# An antibody Fv against a DUF7455 domain, edit by edit

The surface covered by this antibody combined a helical face rich in tyrosine and lysine, neighbouring strands, and exposed loops. It belonged to a DUF7455 domain-containing protein from an unclassified Caudoviricetes virus. All structures and binding outcomes described here were computed by a prediction model rather than measured.

Target sequence: MEPVVAEPEVEATEERPLSNRLNHSDRCDACGAQAFVWATMPNAKEGLRYCSHHFNKYEAKLREYAIDIVDERYKINLKASASSPD

Starting Fv: VH: EVQLLESGGGLVQPGGSLRLSCAASGFSILTYDMTWVRQAPGKGLEWVSSIVALEDDTYYADSVKGRFTISRDNSKNTLYLQMNSLRAEDTAVYYCAKIAKRPPPNGGRGLWGRGTLVTVSS VL: DIQMTQSPSSLSASVGDRVTITCRASQSISSSLNWYQQKPGKAPKLLIYAASSLESGVPSRFSGSGSGTDFTLTISSLQPEDFATYYCQQIYSYPWTFGQGTKLEIK

Structure prediction before any mutation:
């Protein structure tokens, strides 16, 4: 029985819960809108946060250089409407 | 900890070239707008050039267009200013700066290096 | 290009005085204005960003106000360490421009 609750490869559920480290107080470093992505850069003491619009715009370059990307853009689709670009 | 350190200044004759470097620590230069500002002896501040965060867009003061080139090496976390066809009026202390376009909650911090002196003289 | 005009070019004041420096833009820059302090032989230090927001670590006697074309930096009670030259800078559009500076001398 492969339940679908956040665990793709384990017996009971979709076992791998989606990341939930960002909240409404996390603001995009490019525009100030709600952030859905956290990027950790080399040589940086602090991570950077991006809204979906700006992460979509910069994704290739950020993935080229980032040490880690925490991507929570799935949260945009949890509402009745699509993500806001601002 | 978080700092900018310029180097590469010196004495050069008119028509000569120099490359300035700005080594950054504590933050990634790719993810912030990075700027060169200069100050001639006894004069005010003059914006020279900027390179846009996460983009290849560059902007120059009219006084340096076609002669100066801003660039960055993300793997070395270093900003550069290539200065060609130098003139006496380019004599200045050159500062590397992180100048934020947007205020808090995520932005706002201004950070300047100590400057490097460029002297263009016969 | 957007010209930034500071006033006055220099002033002298006593410790404890309220000091006001103005900066005028040749066209609207909304609130895209920074204020800097520069002491002799040192790099500029950011005091105020977005016209009125105080940078971290800057004493609360410094404040900024204005939007559009007219901006003011105020020091509410002048201290001996405030001897410096002050610059405004617009970051609304390229080319970015600075005011010509205001030299503040402490009596």
């Amino acid at each position: 029985m492969e339940p679908v609750v956040a665990e793709p490869e384990v017996e009971a559920t979709e076992e791998r819960p989606l990341s939930n480290r960002l909240n409404h107080s996390d603001r995009c470093d490019a525009c100030g809108a709600q952030a859905f992505v956290w990027a950790t850069m080399p040589n940086a003491k602090e991570g950077l946060r991006y809204c979906s619009h700006h992460f979509n715009k910069y994704e290739a370059k950020l993935r080229e250089y980032a040490i880690d990307i925490v991507d929570e853009r799935y949260k945009i689709n949890l509402k009745a409407s699509a993500s806001s670009p601002d | 900890e978080v700092q900018l350190l310029e180097s590469g200044g010196g004495l050069v004759q008119p028509g000569g070239s120099l490359r300035l470097s700005c080594a950054a620590s504590g933050f990634s230069i790719l993810t912030y707008d990075m700027t060169w500002v200069r100050q001639a002896p006894g004069k005010g501040l003059e914006w020279v050039s900027s390179i846009v965060a996460l983009e290849d867009d560059t902007y120059y003061a009219d006084s340096v267009k076609g002669r100066f080139t801003i660039s960055r090496d993300n793997s070395k976390n270093t900003l550069y200013l290539q200065m060609n066809s130098l003139r006496a009026e380019d004599t200045a202390v050159y500062y590397c700066a992180k100048i934020a376009k947007r205020p808090p909650p995520n932005g706002g911090r201004g950070l300047w290096g100590r400057g490097t002196l460029v002297t263009v003289s016969s | 290009d957007i010209q930034m005009t500071q006033s006055p070019s220099s002033l002298s004041a006593s410790v404890g005085d309220r000091v006001t420096i103005t900066c005028r833009a040749s066209q609207s820059i909304s609130s895209s204005l920074n204020w800097y302090q520069q002491k002799p032989g040192k790099a500029p230090k950011l005091l105020i960003y977005a016209a009125s927001s105080l940078e971290s670590g800057v004493p609360s006697r410094f404040s900024g106000s204005g939007s559009g074309t007219d901006f003011t930096l105020t020091i509410s009670s002048l201290q001996p360490e405030d001897f410096a030259t002050y610059y405004c800078q617009q970051i609304y559009s390229y080319p970015w421009t600075f005011g010509q500076g205001t030299k503040l001398e402490i009596k």

HC and LC denote the antibody's heavy and light chains, each numbered sequentially. At the start, HC CDR-H1 lay along the target's M41–K45 loop, CDR-H2 met its helical face around Y58 and K61, and CDR-H3 reached its A30 and C31. Each candidate was compared with the parent sequence, meaning the best design up to that point.

## 1. HC S28G

HC S28, in CDR-H1, rested against target M41. With S28G in place, the binder was predicted to bind less well, and the parent sequence stayed. No reliable pose emerged. Glycine removes the side chain and frees the backbone, either of which could have unsettled the loop.

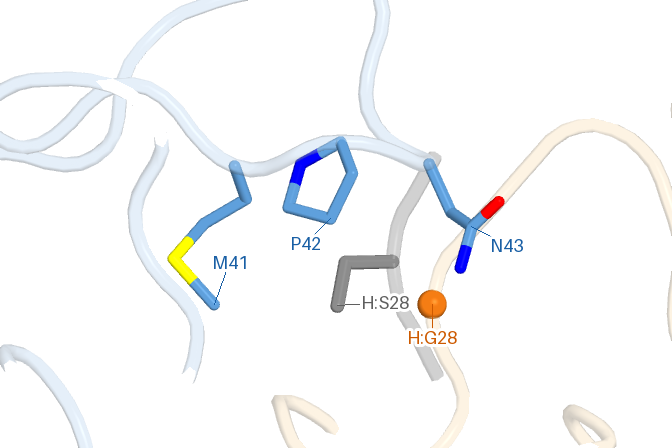
HC S28G near target M41, P42 and N43, with the old side chain gray, the new one orange and target residues blue. Dashes in these pictures mark polar contacts in a single prediction; the text counts only contacts that most of the models share.

## 2. HC L54T

HC L54, in CDR-H2, nestled against target Y50, Y58 and L62. The model suggested that L54T greatly diminished binding, so leucine remained. The complex could not be placed with confidence. Threonine is shorter and more polar, and probably covered this hydrophobic patch poorly.

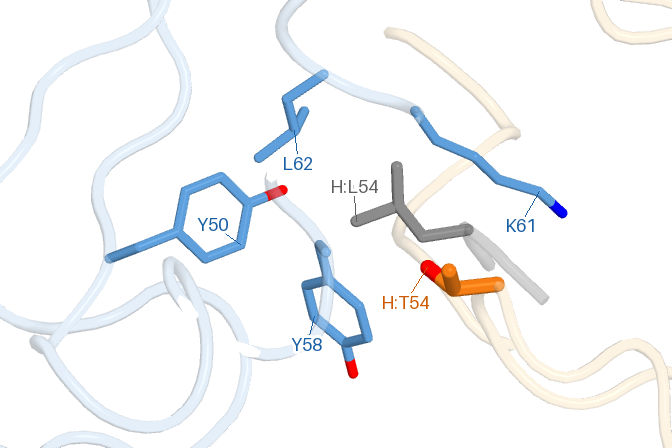
HC L54T with target Y50, Y58, K61 and L62.

## 3. HC F27P

HC F27, in CDR-H1, formed a backbone hydrogen bond with the main chain of target N43. The F27P variant was expected to bind less tightly than the parent sequence and was dropped. Its pose was uncertain. Proline lacks both an amide hydrogen and an aromatic ring, and its rigidity may have distorted the loop.

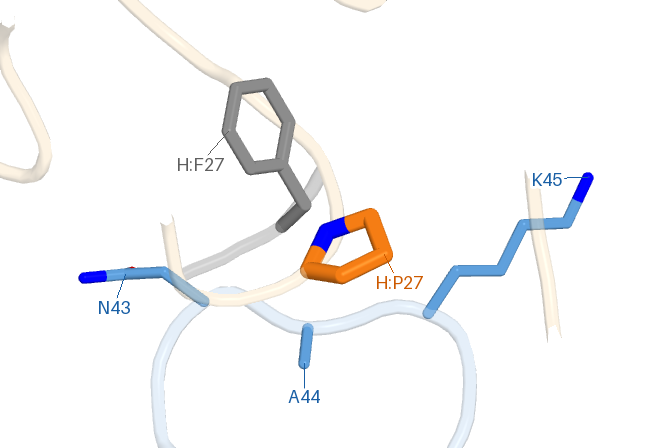
HC F27P beside target N43, A44 and K45.

## 4. HC N106L

HC N106, in CDR-H3, only grazed target R49. With N106L in place, predicted binding was about the same, and the edit was not kept. Leucine lay against target R27, D29 and R49, while HC R102 lost contact with target C31. A greasy side chain presumably had little to gain among charged neighbours.

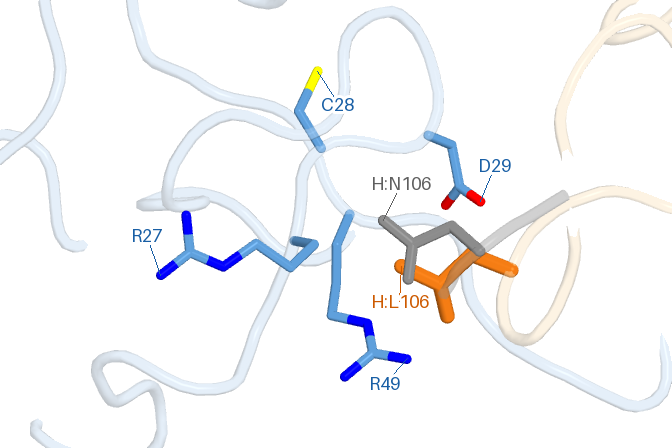
HC N106L with target R27, C28, D29 and R49.

## 5. HC E55R+N106D

HC E55, in CDR-H2, formed a salt bridge with target K57 and both packed against and hydrogen-bonded to target Y58; HC N106 brushed target R49. According to the model, E55R+N106D likely weakened binding, and neither edit was retained. No dependable pose was found. An arginine facing lysine was a plausible source of repulsion, but the edits were not tested separately.

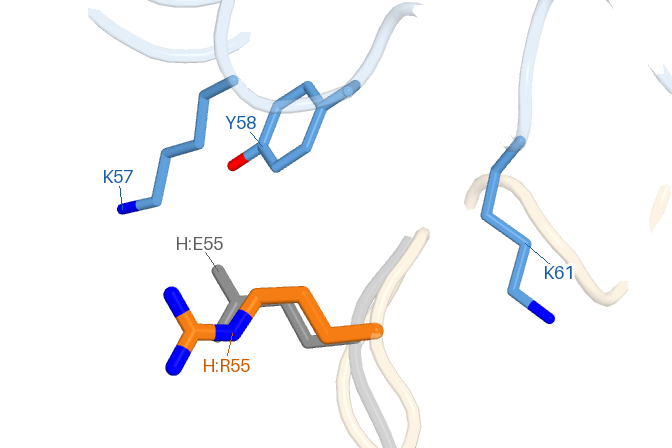
HC E55R near target K57, Y58 and K61.

## 6. HC L54F

This edit again replaced the leucine touching target Y50, Y58 and L62. The L54F variant was predicted to bind more tightly and became the parent sequence. Phenylalanine kept those partners and added a backbone hydrogen bond with target K61. HC E55 let go of target Y58, while HC R72, in the framework, no longer sat close to the like-charged K61. The broad ring probably filled the tyrosine-lined patch more completely.

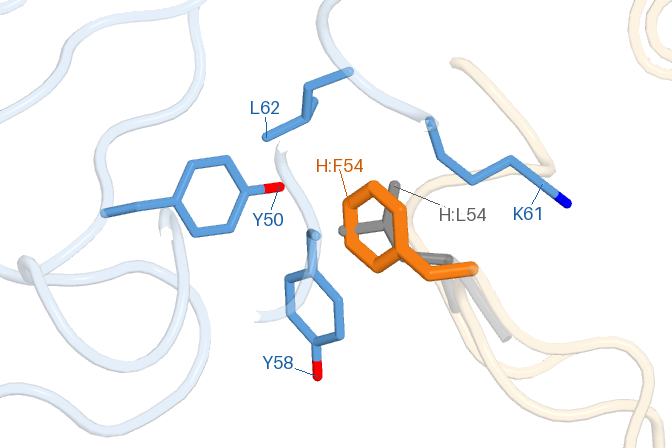
HC L54F among target Y50, Y58, K61 and L62.

## 7. HC F27Y

HC F27 met target N43 through its backbone. With F27Y in place, modelled binding was essentially unchanged, so phenylalanine stayed. The backbone hydrogen bond survived, and HC R72 moved back near target K61. An added hydroxyl apparently mattered little where the contact ran through the main chain.

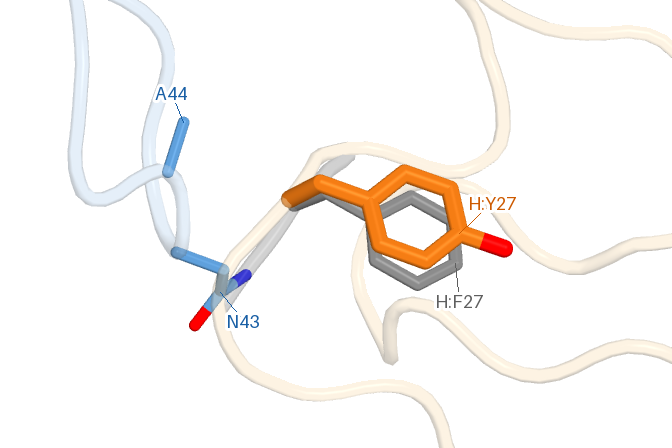
HC F27Y beside target N43 and A44.

## 8. HC F54A

HC F54 covered target Y50, Y58 and L62 and shared a backbone hydrogen bond with target K61. The model indicated that F54A sharply reduced binding, and it was discarded. The binder had no convincing placement. A lone methyl group probably left the patch unfilled, echoing the result with threonine.

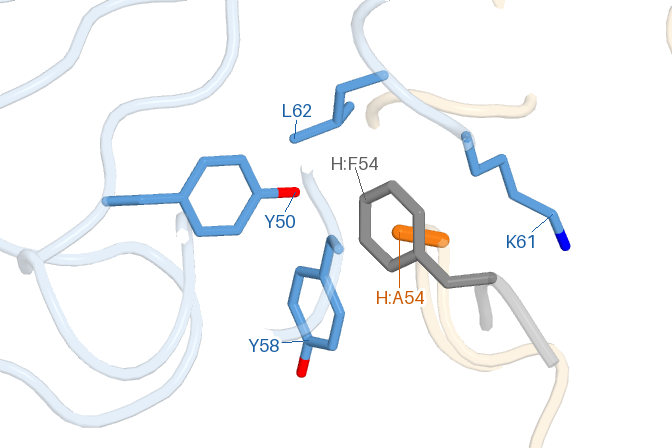
HC F54A with target Y50, Y58, K61 and L62.

## 9. HC F54L+I99M

These edits replaced the ring on the target's hydrophobic patch and HC I99, a CDR-H3 residue with no lasting target contact. The F54L+I99M variant was expected to bind less tightly, leaving the parent sequence unchanged. Leucine still touched target Y50, Y58 and L62, but the hydrogen bond with target K61 disappeared and HC R72 approached that lysine. HC M99 made no stable contact. Undoing L54F could explain the decline, although I99M was never tried alone.

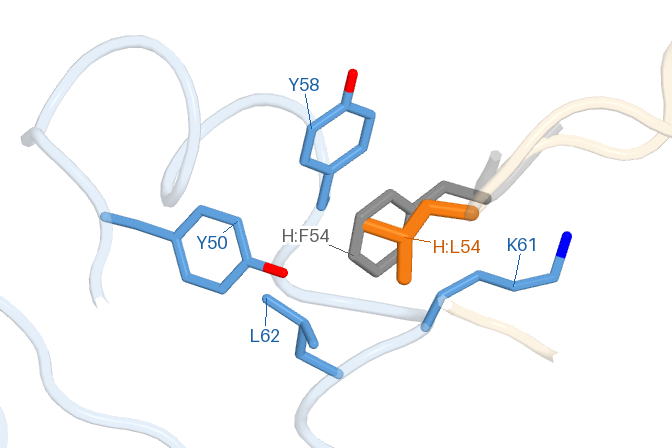
HC F54L against target Y50, Y58, K61 and L62.

## 10. HC F54M+D56Q

HC F54 lay on target Y50, Y58 and L62. Nearby HC D56, originally salt-bridged to target K61, touched it only lightly in this parent sequence. With F54M+D56Q in place, predicted binding was much worse, and both edits were set aside. The pose was unresolved. Swapping a rigid ring for a flexible chain, removing a negative charge near lysine, or both could have been responsible.

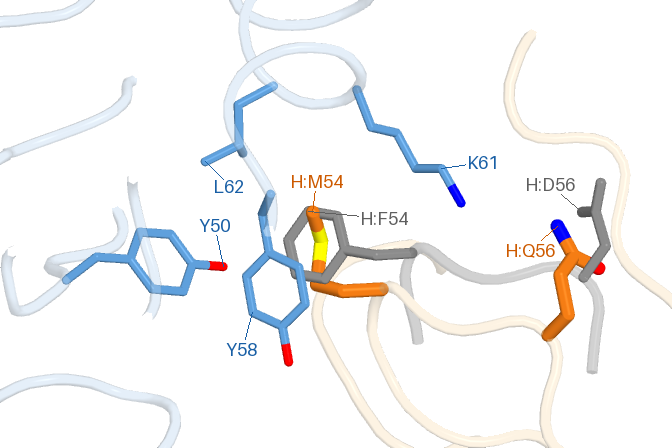
HC F54M+D56Q near target Y50, Y58, K61 and L62.

## 11. HC G26D+N106G

HC G26, in CDR-H1, made backbone hydrogen bonds with target N43 and K45, while HC N106 skimmed target D29, E46 and R49. By the model's estimate, G26D+N106G had little effect on binding, and the pair was not adopted. HC D26 kept the backbone bonds and added packing and a salt bridge with target K45; HC G106 had no steady partner. Exposed salt bridges often contribute little, though the edits might also have offset each other.

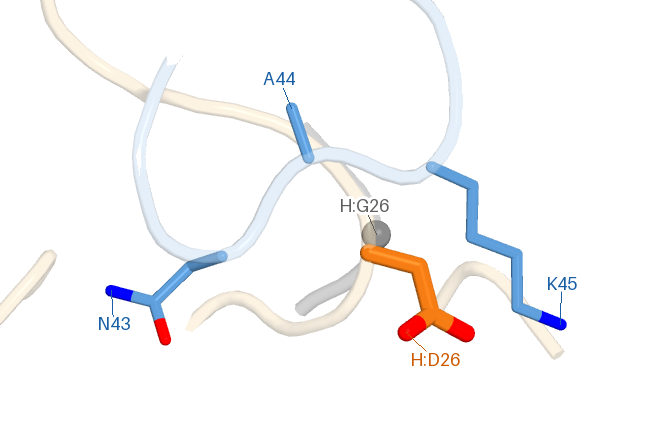
HC G26D beside target N43, A44 and K45.

## 12. HC S28L+D56F

HC S28 leaned on target M41, and HC D56 had marginal contact with target K61. The S28L+D56F variant was predicted to bind far less tightly and went no further. The model gave no trustworthy arrangement. Each edit put hydrophobic bulk in place of a small polar group, so crowding or lost polar interactions were possible at either site.

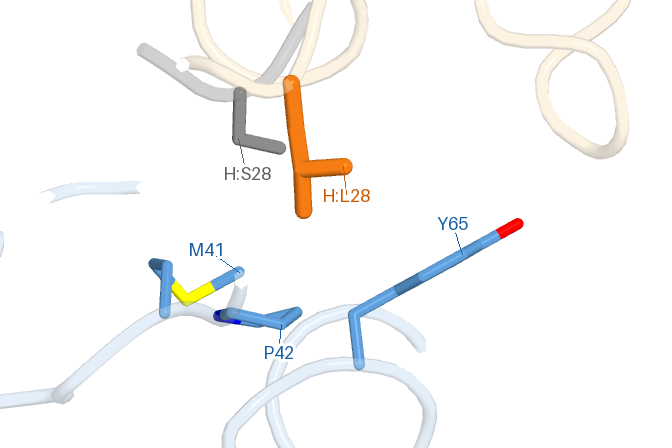
HC S28L near target M41, P42 and Y65.

## 13. HC S28V

Here only the serine against target M41 changed. With S28V in place, the binder was expected to bind less well, so serine remained. Valine still touched M41, but HC L30 lost target Y65, HC T31 lost target M41 and L48, and HC R72 neared target K61. The branched, nonpolar side chain may have nudged CDR-H1 out of position.

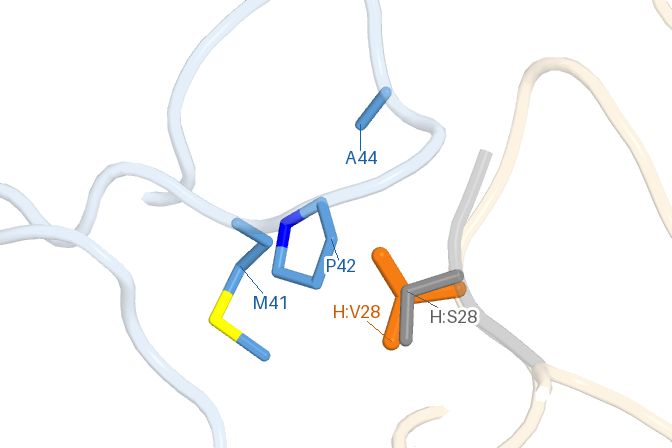
HC S28V with target M41, P42 and A44.

## 14. HC R102Q

HC R102, in CDR-H3, had no persistent target contact in this parent sequence. The model suggested that R102Q enhanced binding, and the edit was carried forward. Glutamine only grazed target D29, but neighbouring HC P103 settled against target A30 and C31. The benefit was perhaps indirect, with a shorter, neutral side chain letting the loop sit better.

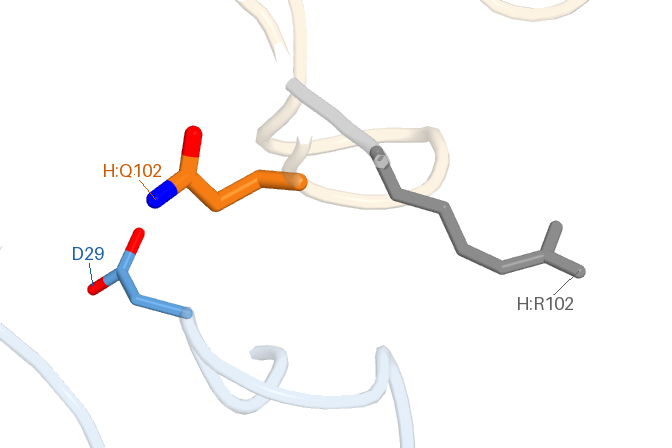
HC R102Q near target D29.

## 15. HC S28D

HC S28 still rested on target M41. The S28D variant was predicted to bind more tightly and became the parent sequence. Aspartate packed against target M41, N43 and Y65, and hydrogen-bonded to the backbone of N43 and A44 and the side chains of N43 and Y65. HC G26 and F27 gave up their backbone bonds to this target loop, while HC P104 gained contact with target D29. The site seemed to favor a compact hydrogen-bond acceptor, which glycine, valine and leucine could not supply.

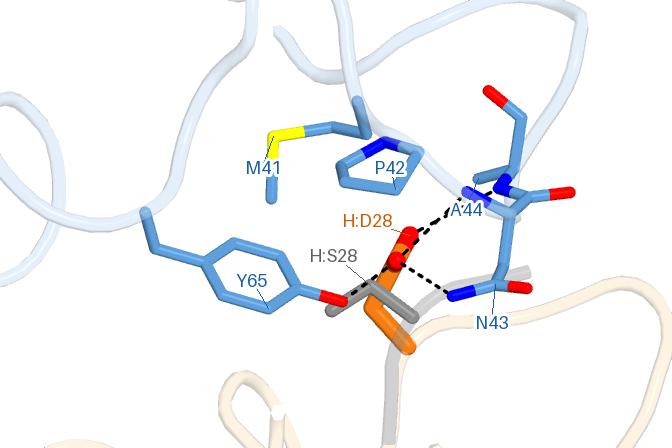
HC S28D among target M41, P42, N43, A44 and Y65.

## 16. HC T31A+P105N

HC T31, in CDR-H1, lay against target L48, and HC P105, in CDR-H3, against target R27 and G32. With T31A+P105N in place, modelled binding improved, and both edits entered the parent sequence. HC A31 just brushed target L48 and Y50, while HC N105 packed against target D29 and HC P104 lost that contact. These shifts did not clearly explain the gain, and neither edit could be credited alone.

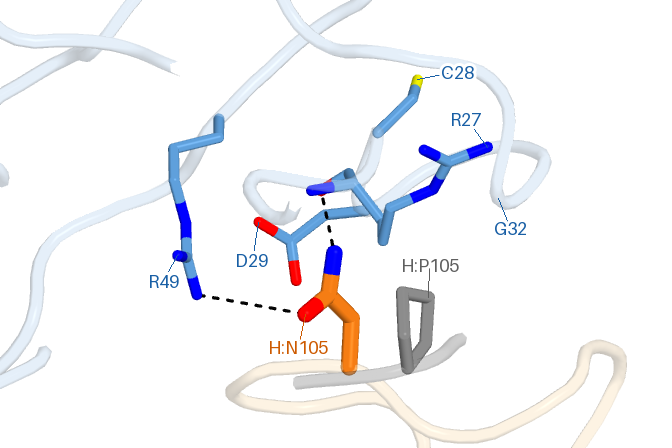
HC P105N with target R27, C28, D29, G32 and R49.

## 17. HC G26S

By then, HC G26 had only glancing contact with target N43, A44 and K45. According to the model, G26S likely left binding about the same, so glycine stayed. Serine skimmed target N43 and A44, and HC P104 picked up target G32. Position 26 apparently sat at a tolerant edge of the interface.

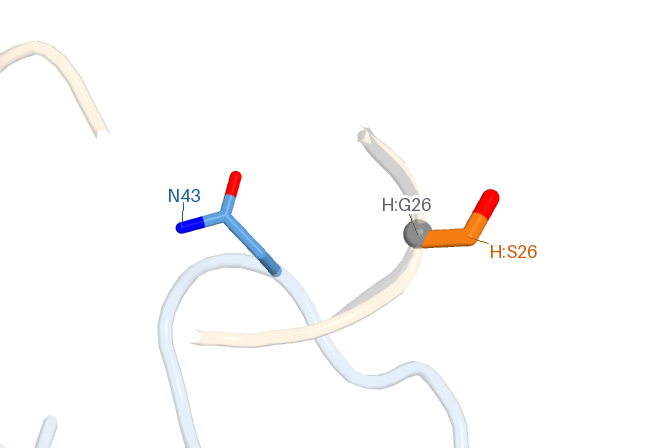
HC G26S beside target N43.

## The final design and the target's preferences

The best design was candidate 16, carrying HC S28D+T31A+L54F+R102Q+P105N with the LC unchanged. It had a confidently modelled interface and was predicted to bind far better than the starting Fv.

Final Fv: VH: EVQLLESGGGLVQPGGSLRLSCAASGFDILAYDMTWVRQAPGKGLEWVSSIVAFEDDTYYADSVKGRFTISRDNSKNTLYLQMNSLRAEDTAVYYCAKIAKQPPNNGGRGLWGRGTLVTVSS VL: DIQMTQSPSSLSASVGDRVTITCRASQSISSSLNWYQQKPGKAPKLLIYAASSLESGVPSRFSGSGSGTDFTLTISSLQPEDFATYYCQQIYSYPWTFGQGTKLEIK

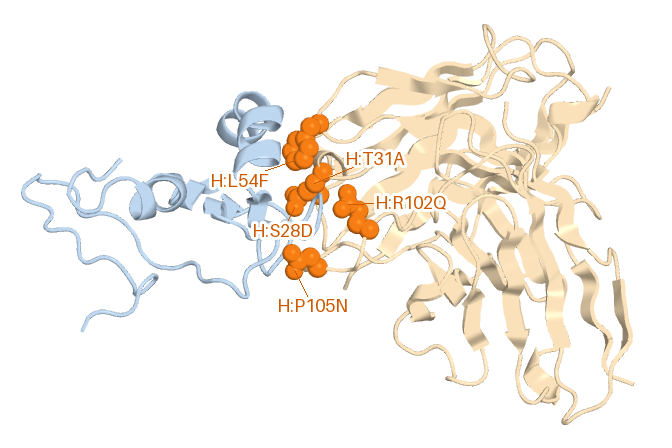
The whole final complex, with the target pale blue, the binder pale orange and side chains that differ from the start as orange spheres.

The predictions favored an interface carried mainly by HC positions 54 and 28. Position 54 did best with phenylalanine against target Y50, Y58 and L62, with leucine a weaker alternative. Position 28 did best with aspartate, linking target N43 and A44 to Y65. Around them, HC L30 and framework N74 packed on target Y65, and framework N77 on target N43.

Acidic HC E55 and D56 formed salt bridges with target K57 and K61 and looked worth keeping, although they were only replaced alongside other edits. In CDR-H3, the predictions preferred glutamine to arginine at 102, and the asparagines at 105 and 106 lay against target D29. Extra contacts from HC 26 or 106 brought no evident advantage.

The predictions argued against small side chains at HC 54, glycine or nonpolar replacements at HC 28, proline at HC 27 and, more tentatively, positive charge facing the target's helical lysines.